Engineer: This site mixes acidic, amide and hydrophobic side chains across helix, strands and loops. How can a binder cover it without stripping water from polar groups and leaving them unpaired? The target is an isomerase from Pedobacter cryoconitis, possibly a single domain of it, and the binder is a nanobody.

Target sequence: MQTIEESITQYGKAWSTKGLENIKMALKNCWTPVSTYVDTQNDMITGIDDLAAHINELHEQTPGNKLQQLSKVDHHHNSGRFSWEFTGPDGKKIPGMDFLEFNDQNQITSIVGFFGPFTDL

Starting nanobody: EVQLVESGGGLVQAGGSLRLSCAASGSTSNVRITGWYRQAPGKQRVVVASIIRDGAIFYSNSVKGRFTISRDNAKNTVYLQMNSLKPEDTAVYYCWLKLRSRDEYWGQGTQVTVSS

Predicted starting complex, target first:
Amino acid sequence: MQTIEESITQYGKAWSTKGLENIKMALKNCWTPVSTYVDTQNDMITGIDDLAAHINELHEQTPGNKLQQLSKVDHHHNSGRFSWEFTGPDGKKIPGMDFLEFNDQNQITSIVGFFGPFTDL
Amino acid sequence: EVQLVESGGGLVQAGGSLRLSCAASGSTSNVRITGWYRQAPGKQRVVVASIIRDGAIFYSNSVKGRFTISRDNAKNTVYLQMNSLKPEDTAVYYCWLKLRSRDEYWGQGTQVTVSS
């Protein structure tokens, strides 16, 4: 049984994988047919097929983008968080973080993503 | 929904410049990504430049350094400044955008013709 850390690694790989079927394969063991993805830029996306289509579309529309995990997964009670950095094709870096929930098989059941740095007080 | 109107196309000599504008109207508060595609005769439509909401920008290799995409959020308008134009830049240029809902919208296209 894979760990939640391994699931997040597979999830991150999906975002750096080209080709719709390859992306689906990268999500196969870490995502479910009912898992949901939402972030500050996107309304909710449900399931493997629709998330893979979204990722594939992003690569087509911003060729050369990169998404890199910057922290370990901090988790408790089947919830977690980790930070990441989006690098646009022009080299612009946008920090972000994900809140996630996962099941007892360590499959990710929801991601809520936040683009941008935390706002200072 | 969203309506897109391009302007600024035309005929120009090689080495010249044009500025394309794309005005968006309707439900534009939720734009995730916007930009420009072009379609040369007999070719498929390809992305030229795009900008995501947080400001990251893509340029195709064929236009990098010559074209500049920019956005005026107050006017709901995206621009493509095209400098050092070449005959191979001849195409119909389409404005497009995609909302957070993944709904996609296209302009009617504006012809750019670069003569040698």

Analyst: Every structure and outcome here is a prediction, with no experiment behind it. Numbering runs sequentially along each chain, without an antibody scheme. The starting design, our initial running best, has no reliably predicted position on the target.

Engineer: Would you expect D54E+G55A+I57F, all in the binder's CDR2, to destabilise the complex?

Analyst: Yes, it is likely destabilised. The mutations enlarge each side chain, but neither design docks convincingly, so contacts cannot explain the difference. We keep the starting sequence.

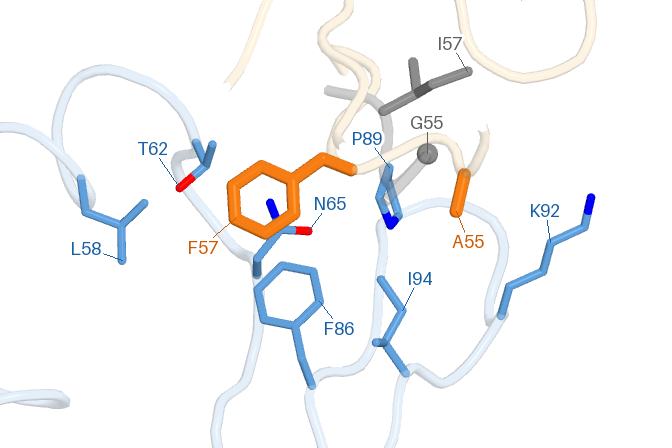
Binder mutations I57F and G55A near target Thr62, Phe86, Pro89 and Lys92, with old side chains gray, new ones orange and target residues blue. Each close-up shows one of several predicted models, with close polar atoms joined by dashes; the discussion ignores those that don't recur across predictions.

Engineer: In which direction does G55P+S101N push binding?

Analyst: Downward, by prediction. Proline restricts the CDR2 backbone and asparagine adds an amide to CDR3, but again there is no dependable pose to interpret. Neither is kept.

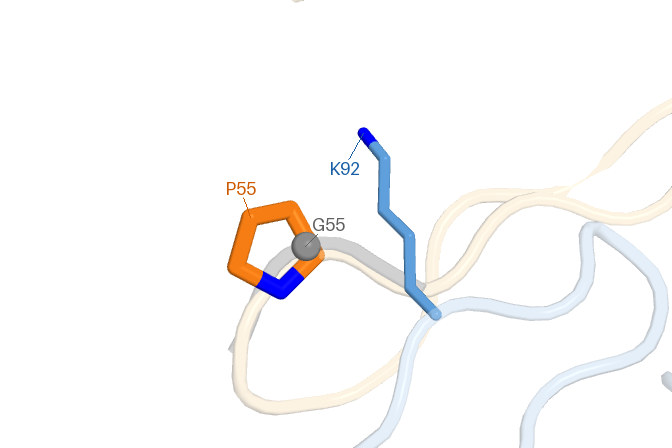
Binder mutation G55P beside target Lys92.

Engineer: With R32A+W96F+R102M, would the complex be more or less stable?

Analyst: Less stable, as modelled. The variant removes positive charges from CDR1 and CDR3 and shrinks an aromatic ring. Its placement stays uncertain, leaving the cause open, and the starting design stands.

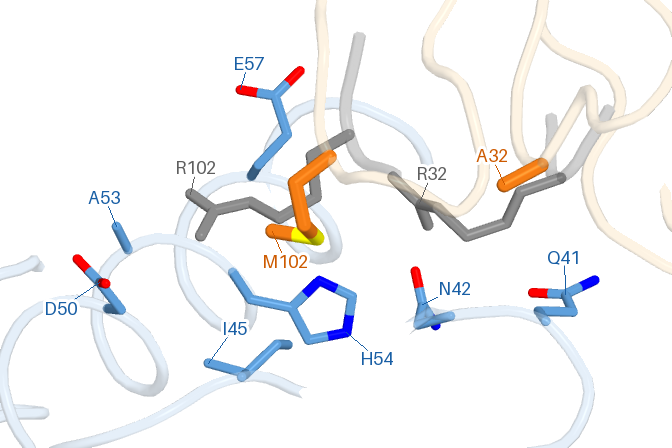
Binder mutations R102M and R32A near target Gln41, Asn42, Ile45 and Glu57.

Engineer: Would you expect I52M+I57V, in CDR2, to destabilise the complex?

Analyst: No, it is likely stabilised, and a credible pose appears. Binder Met52 only grazes target Gln41 and Thr62, while binder Val57 brushes target Pro89. Such light contacts hardly explain the gain. A flexible methionine and a smaller valine may let the loop settle, though their effects cannot be separated. This becomes the running best.

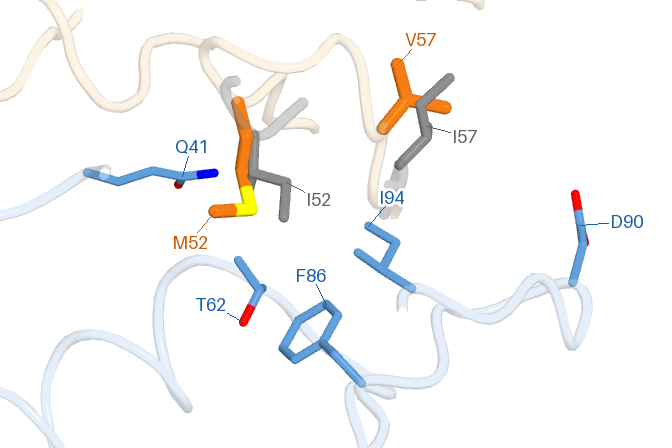
Binder mutations I52M and I57V near target Gln41, Thr62, Phe86 and Asp90.

Engineer: Which way does R102G, in CDR3, move binding?

Analyst: Predicted binding stays about where it is. Binder Arg102 rests against target Ile45, whereas glycine makes no lasting contact. That packing apparently contributes little in this design. The running best keeps its arginine.

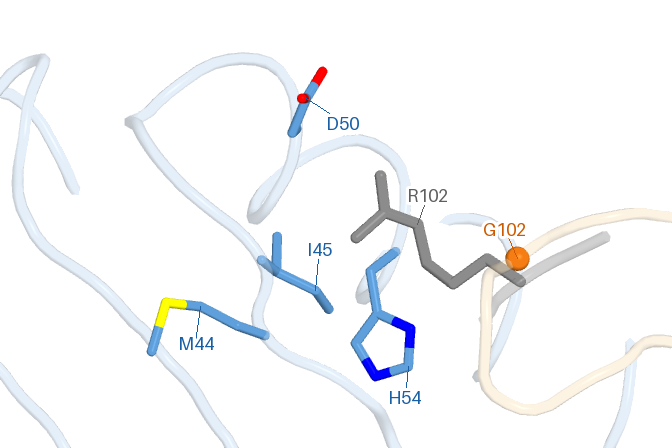
Binder mutation R102G near target Ile45, Asp50 and His54.

Engineer: Would F58K+Y59R+K98G leave the complex more or less stable?

Analyst: Far less stable in the prediction, with no trustworthy pose. In the running best, binder Phe58 lies against target Thr62, Phe86 and Pro89, binder Tyr59 skims target Pro63, and binder Lys98 forms a salt bridge with target Glu57. Putting charge on a largely nonpolar patch and deleting an ion pair could both hurt. All three mutations are discarded.

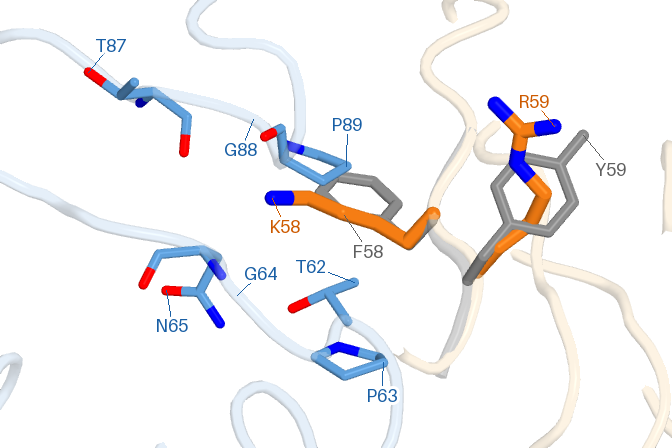
Binder mutations F58K and Y59R overlaid on the earlier pose, near target Thr62, Pro63 and Pro89.

Engineer: Should R32L+F58N+R102N destabilise the complex?

Analyst: Yes, it is likely much less stable, and the docking becomes unreliable. Binder Arg32 otherwise contacts target Gln41 and hydrogen-bonds to Asn42, while binder Phe58 and Arg102 supply the packing just described. Since glycine is tolerated at 102, suspicion falls more on the lost ring or on the leucine at 32. The running best is unchanged.

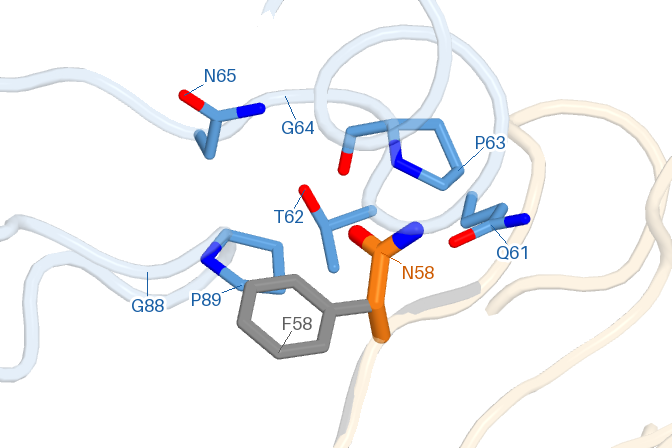
Binder mutation F58N overlaid on the earlier pose, near target Thr62, Pro63 and Pro89.

Engineer: In which direction does R32M, in CDR1, push binding?

Analyst: Sharply upward, as computed. Binder Met32 keeps the packing against target Gln41 but gives up arginine's contact and hydrogen bond with Asn42. Elsewhere, binder Ile33 now meets target Gln61, Met52 meets target Phe86, and Val57 meets target Asp90. I infer that a slim, uncharged side chain lets both CDR1 and CDR2 seat better, outweighing the lost bond. R32M joins the running best.

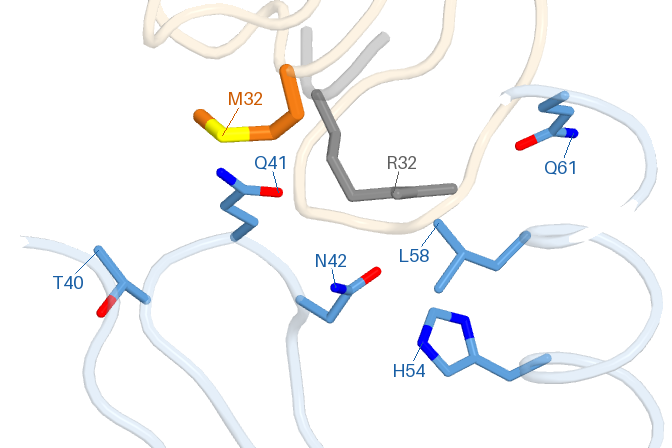
Binder mutation R32M near target Gln41, Asn42 and Gln61.

Engineer: If I33P+R100S went in, would the complex be more or less stable?

Analyst: Much less stable, the prediction says, and no clear pose survives. Binder Ile33 normally sits against target Gln61. Binder Arg100, in CDR3, lies along target Gln41 and Asn42 and holds Asp43 through both a salt bridge and a hydrogen bond between backbones. Serine cannot replace that charge or reach, and proline may distort CDR1. Either could be responsible, and neither is kept.

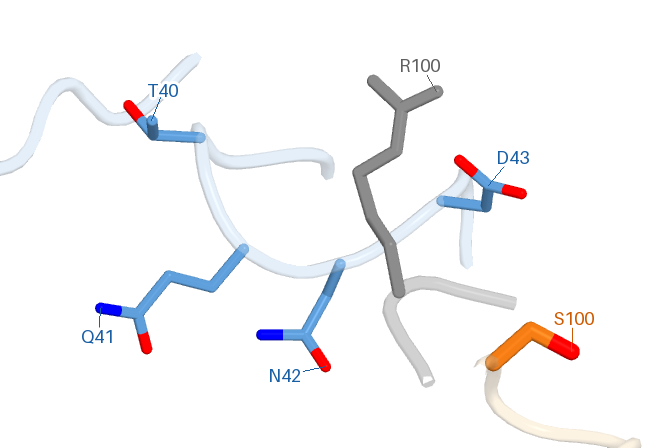
Binder mutation R100S overlaid on the earlier pose, near target Gln41, Asn42 and Asp43.

Engineer: Would you expect G55P+V57G+R102L to destabilise the complex?

Analyst: Yes, a large loss is predicted, with no settled pose. In the running best, binder Gly55 just reaches target Lys92, and Val57 contacts target Asp90. Binder Arg102 now lies against target Ile45 and His54 and pairs with Glu57, so it may matter more than before. Leucine cannot make that salt bridge, while moving glycine and adding proline could reshape CDR2. We drop the variant.

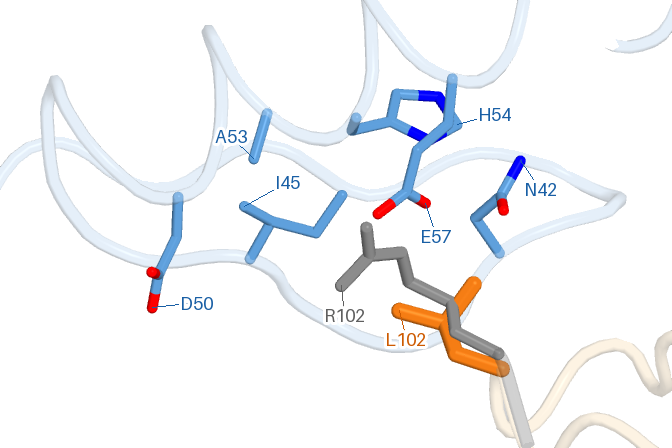
Binder mutation R102L overlaid on the earlier pose, near target Ile45, His54 and Glu57.

Engineer: Which way does D54I+V57I+F58Y, all in CDR2, push binding?

Analyst: Strongly upward, by prediction. Binder Asp54 has a hydrogen bond to target Gln41 and contacts Ile94. Its replacement, Ile54, nestles against target Gln41, Phe86, Ile94 and Phe115, a mostly hydrophobic surface that plausibly suits a hydrocarbon better than a carboxylate. Binder Ile57, the original residue restored, keeps the contact with target Asp90 and adds hydrogen bonds to it through its backbone. Binder Tyr58 retains target Thr62, Pro63 and Pro89 but loses Asn65, Phe86 and Gly88.

Nearby, binder Ile33 gains target Thr62, Ala56 gains target Phe86, and Lys98 hydrogen-bonds to target Gln61. No single mutation can take the credit, and all three enter the running best.

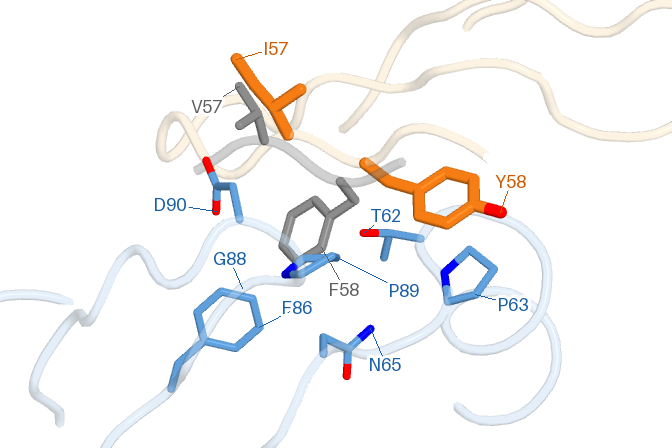
Binder mutations F58Y and V57I near target Thr62, Pro63, Pro89 and Asp90.

Engineer: Would I54G+G55Y make the complex more or less stable?

Analyst: Far less stable as modelled, without a convincing pose. Glycine removes the side chain with which binder Ile54 covers the hydrophobic patch. Tyrosine adds bulk where binder Gly55 lightly touches target Asp90 and Lys92. Lost packing and crowding are both plausible, and the running best stays.

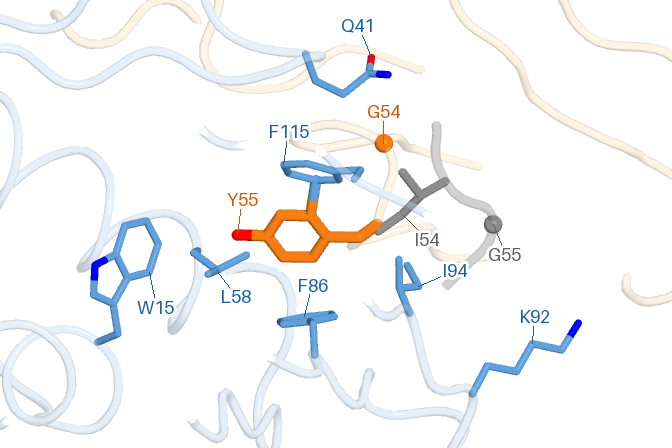
Binder mutations I54G and G55Y near target Phe86, Lys92, Ile94 and Phe115.

Engineer: Is I54G+K98E likely to destabilise the complex?

Analyst: Yes, severely, and the predicted placement is again unreliable. Besides losing the packing of binder Ile54, it swaps Lys98, partner to target Glu57 and Gln61, for an acid that should repel that glutamate. Both variants containing I54G fare badly, but each carries another suspect. This one is set aside too.

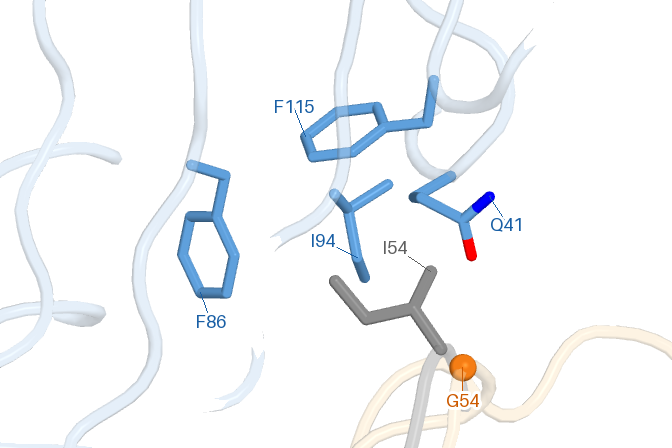
Binder mutation I54G overlaid on the earlier pose, near target Gln41, Phe86, Ile94 and Phe115.

Engineer: In which direction does K98V push binding?

Analyst: Downward in the prediction, though the complex still docks. Binder Val98 loses the salt bridge to target Glu57 and the hydrogen bond to Gln61, which it now only brushes. Binder Glu104 also loses its hydrogen bond to target Gln61, along with an unfavorable closeness to Glu57. A long, positive side chain at 98 seems to organise this polar cluster, consistent with the losses in the glycine and glutamate variants. Lys98 stays.

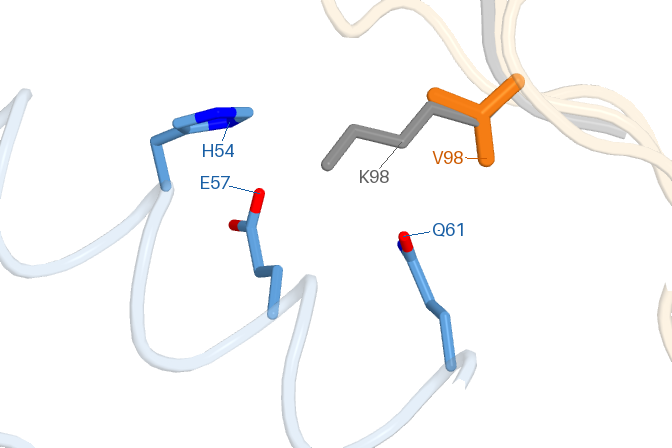
Binder mutation K98V near target His54, Glu57 and Gln61.

Engineer: With I54F+I57A+Y58T, would the complex be more or less stable?

Analyst: Much less stable, as computed, with no dependable pose. Phenylalanine may be too bulky for the spot binder Ile54 fills. Alanine trims the side chain against target Asp90, and threonine removes the ring lying on target Thr62, Pro63 and Pro89. The effects are entangled, and none of these mutations is carried forward.

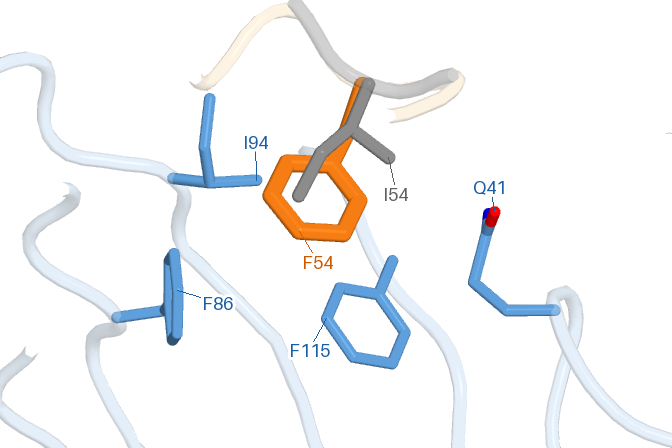
Binder mutation I54F near target Gln41, Phe86, Ile94 and Phe115.

Engineer: Would you expect S101H+R102Q, in CDR3, to destabilise the complex?

Analyst: Yes, it is likely destabilised. Binder His101 presses against target Asp43, which serine only skims, and binder Arg100 gains a hydrogen bond to the backbone of target Thr40. However, binder Gln102 keeps only target Ile45, losing His54 and the Glu57 salt bridge, and binder Lys98 loses its bond to target Gln61. The missing ion pair may outweigh the gains, which would fit glycine being tolerated when that pair was absent. The histidine could also contribute. The running best is unchanged.

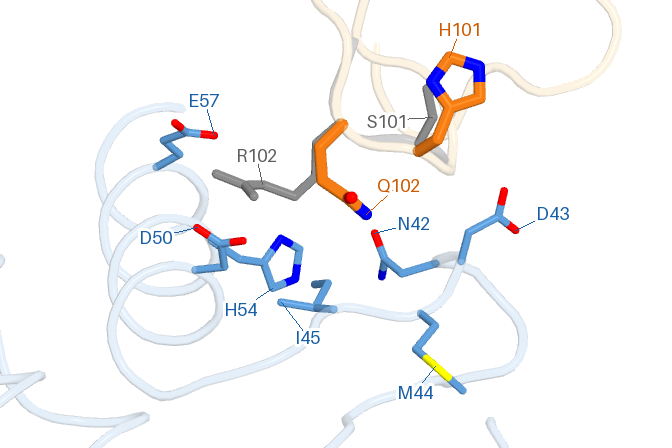
Binder mutations R102Q and S101H near target Asp43, Ile45, His54 and Glu57.

Engineer: Which way does Y58F push binding?

Analyst: Neither way; predicted binding is about the same. Both binder rings lie against target Thr62, Pro63 and Pro89, so the hydroxyl appears dispensable. That suggests the earlier CDR2 gain owes more to D54I, V57I or both. Tyr58 remains.

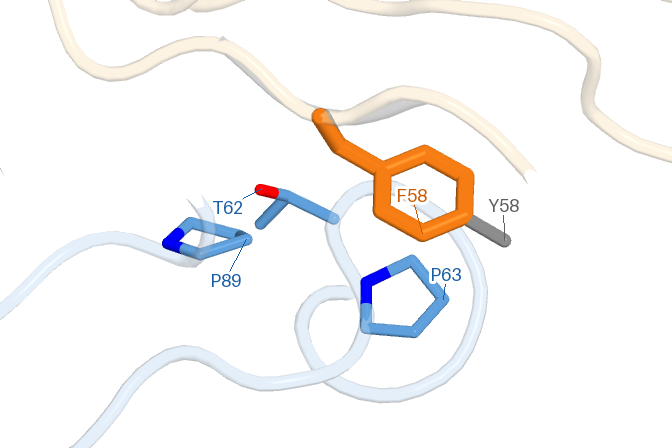
Binder mutation Y58F near target Thr62, Pro63 and Pro89.

Engineer: Which design comes out best overall?

Analyst: The one carrying R32M+I52M+D54I+F58Y, with position 57 back at isoleucine. Its interface is confidently modelled, and its predicted binding is far better than the starting design's.

Final nanobody: EVQLVESGGGLVQAGGSLRLSCAASGSTSNVMITGWYRQAPGKQRVVVASIMRIGAIYYSNSVKGRFTISRDNAKNTVYLQMNSLKPEDTAVYYCWLKLRSRDEYWGQGTQVTVSS

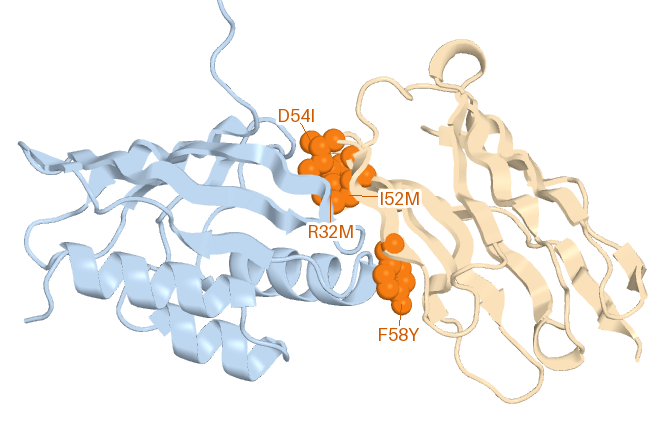
The whole final complex, with the target pale blue, the binder pale orange and side chains that differ from the start as orange spheres.

Engineer: So what does this target want from a binder?

Analyst: The predictions favor a mostly nonpolar CDR2 beside a positively charged CDR3. Binder Met52, Ile54 and Ala56 gather around target Phe86, with Ile54 also reaching Ile94 and Phe115. Binder Ile57 meets target Asp90 through packing and backbone hydrogen bonds, and either aromatic ring tried at 58 suits the target's Thr62, Pro63 and Pro89. In CDR1, methionine is favored over arginine at 32, against target Gln41.

On the polar side, they favor binder Lys98 and Arg102 facing target Glu57, and Arg100 paired with target Asp43. Target Gln61 is surrounded by binder Ile33, Ser50, Trp96, Lys98 and Glu104.

They argue against removing those positive charges, replacing the ring at 58 with a polar side chain, using glycine or phenylalanine at 54, or putting proline at 33 or 55. Of these warnings, only the one for Lys98 rests on a single mutation; the others are inferred from combined changes.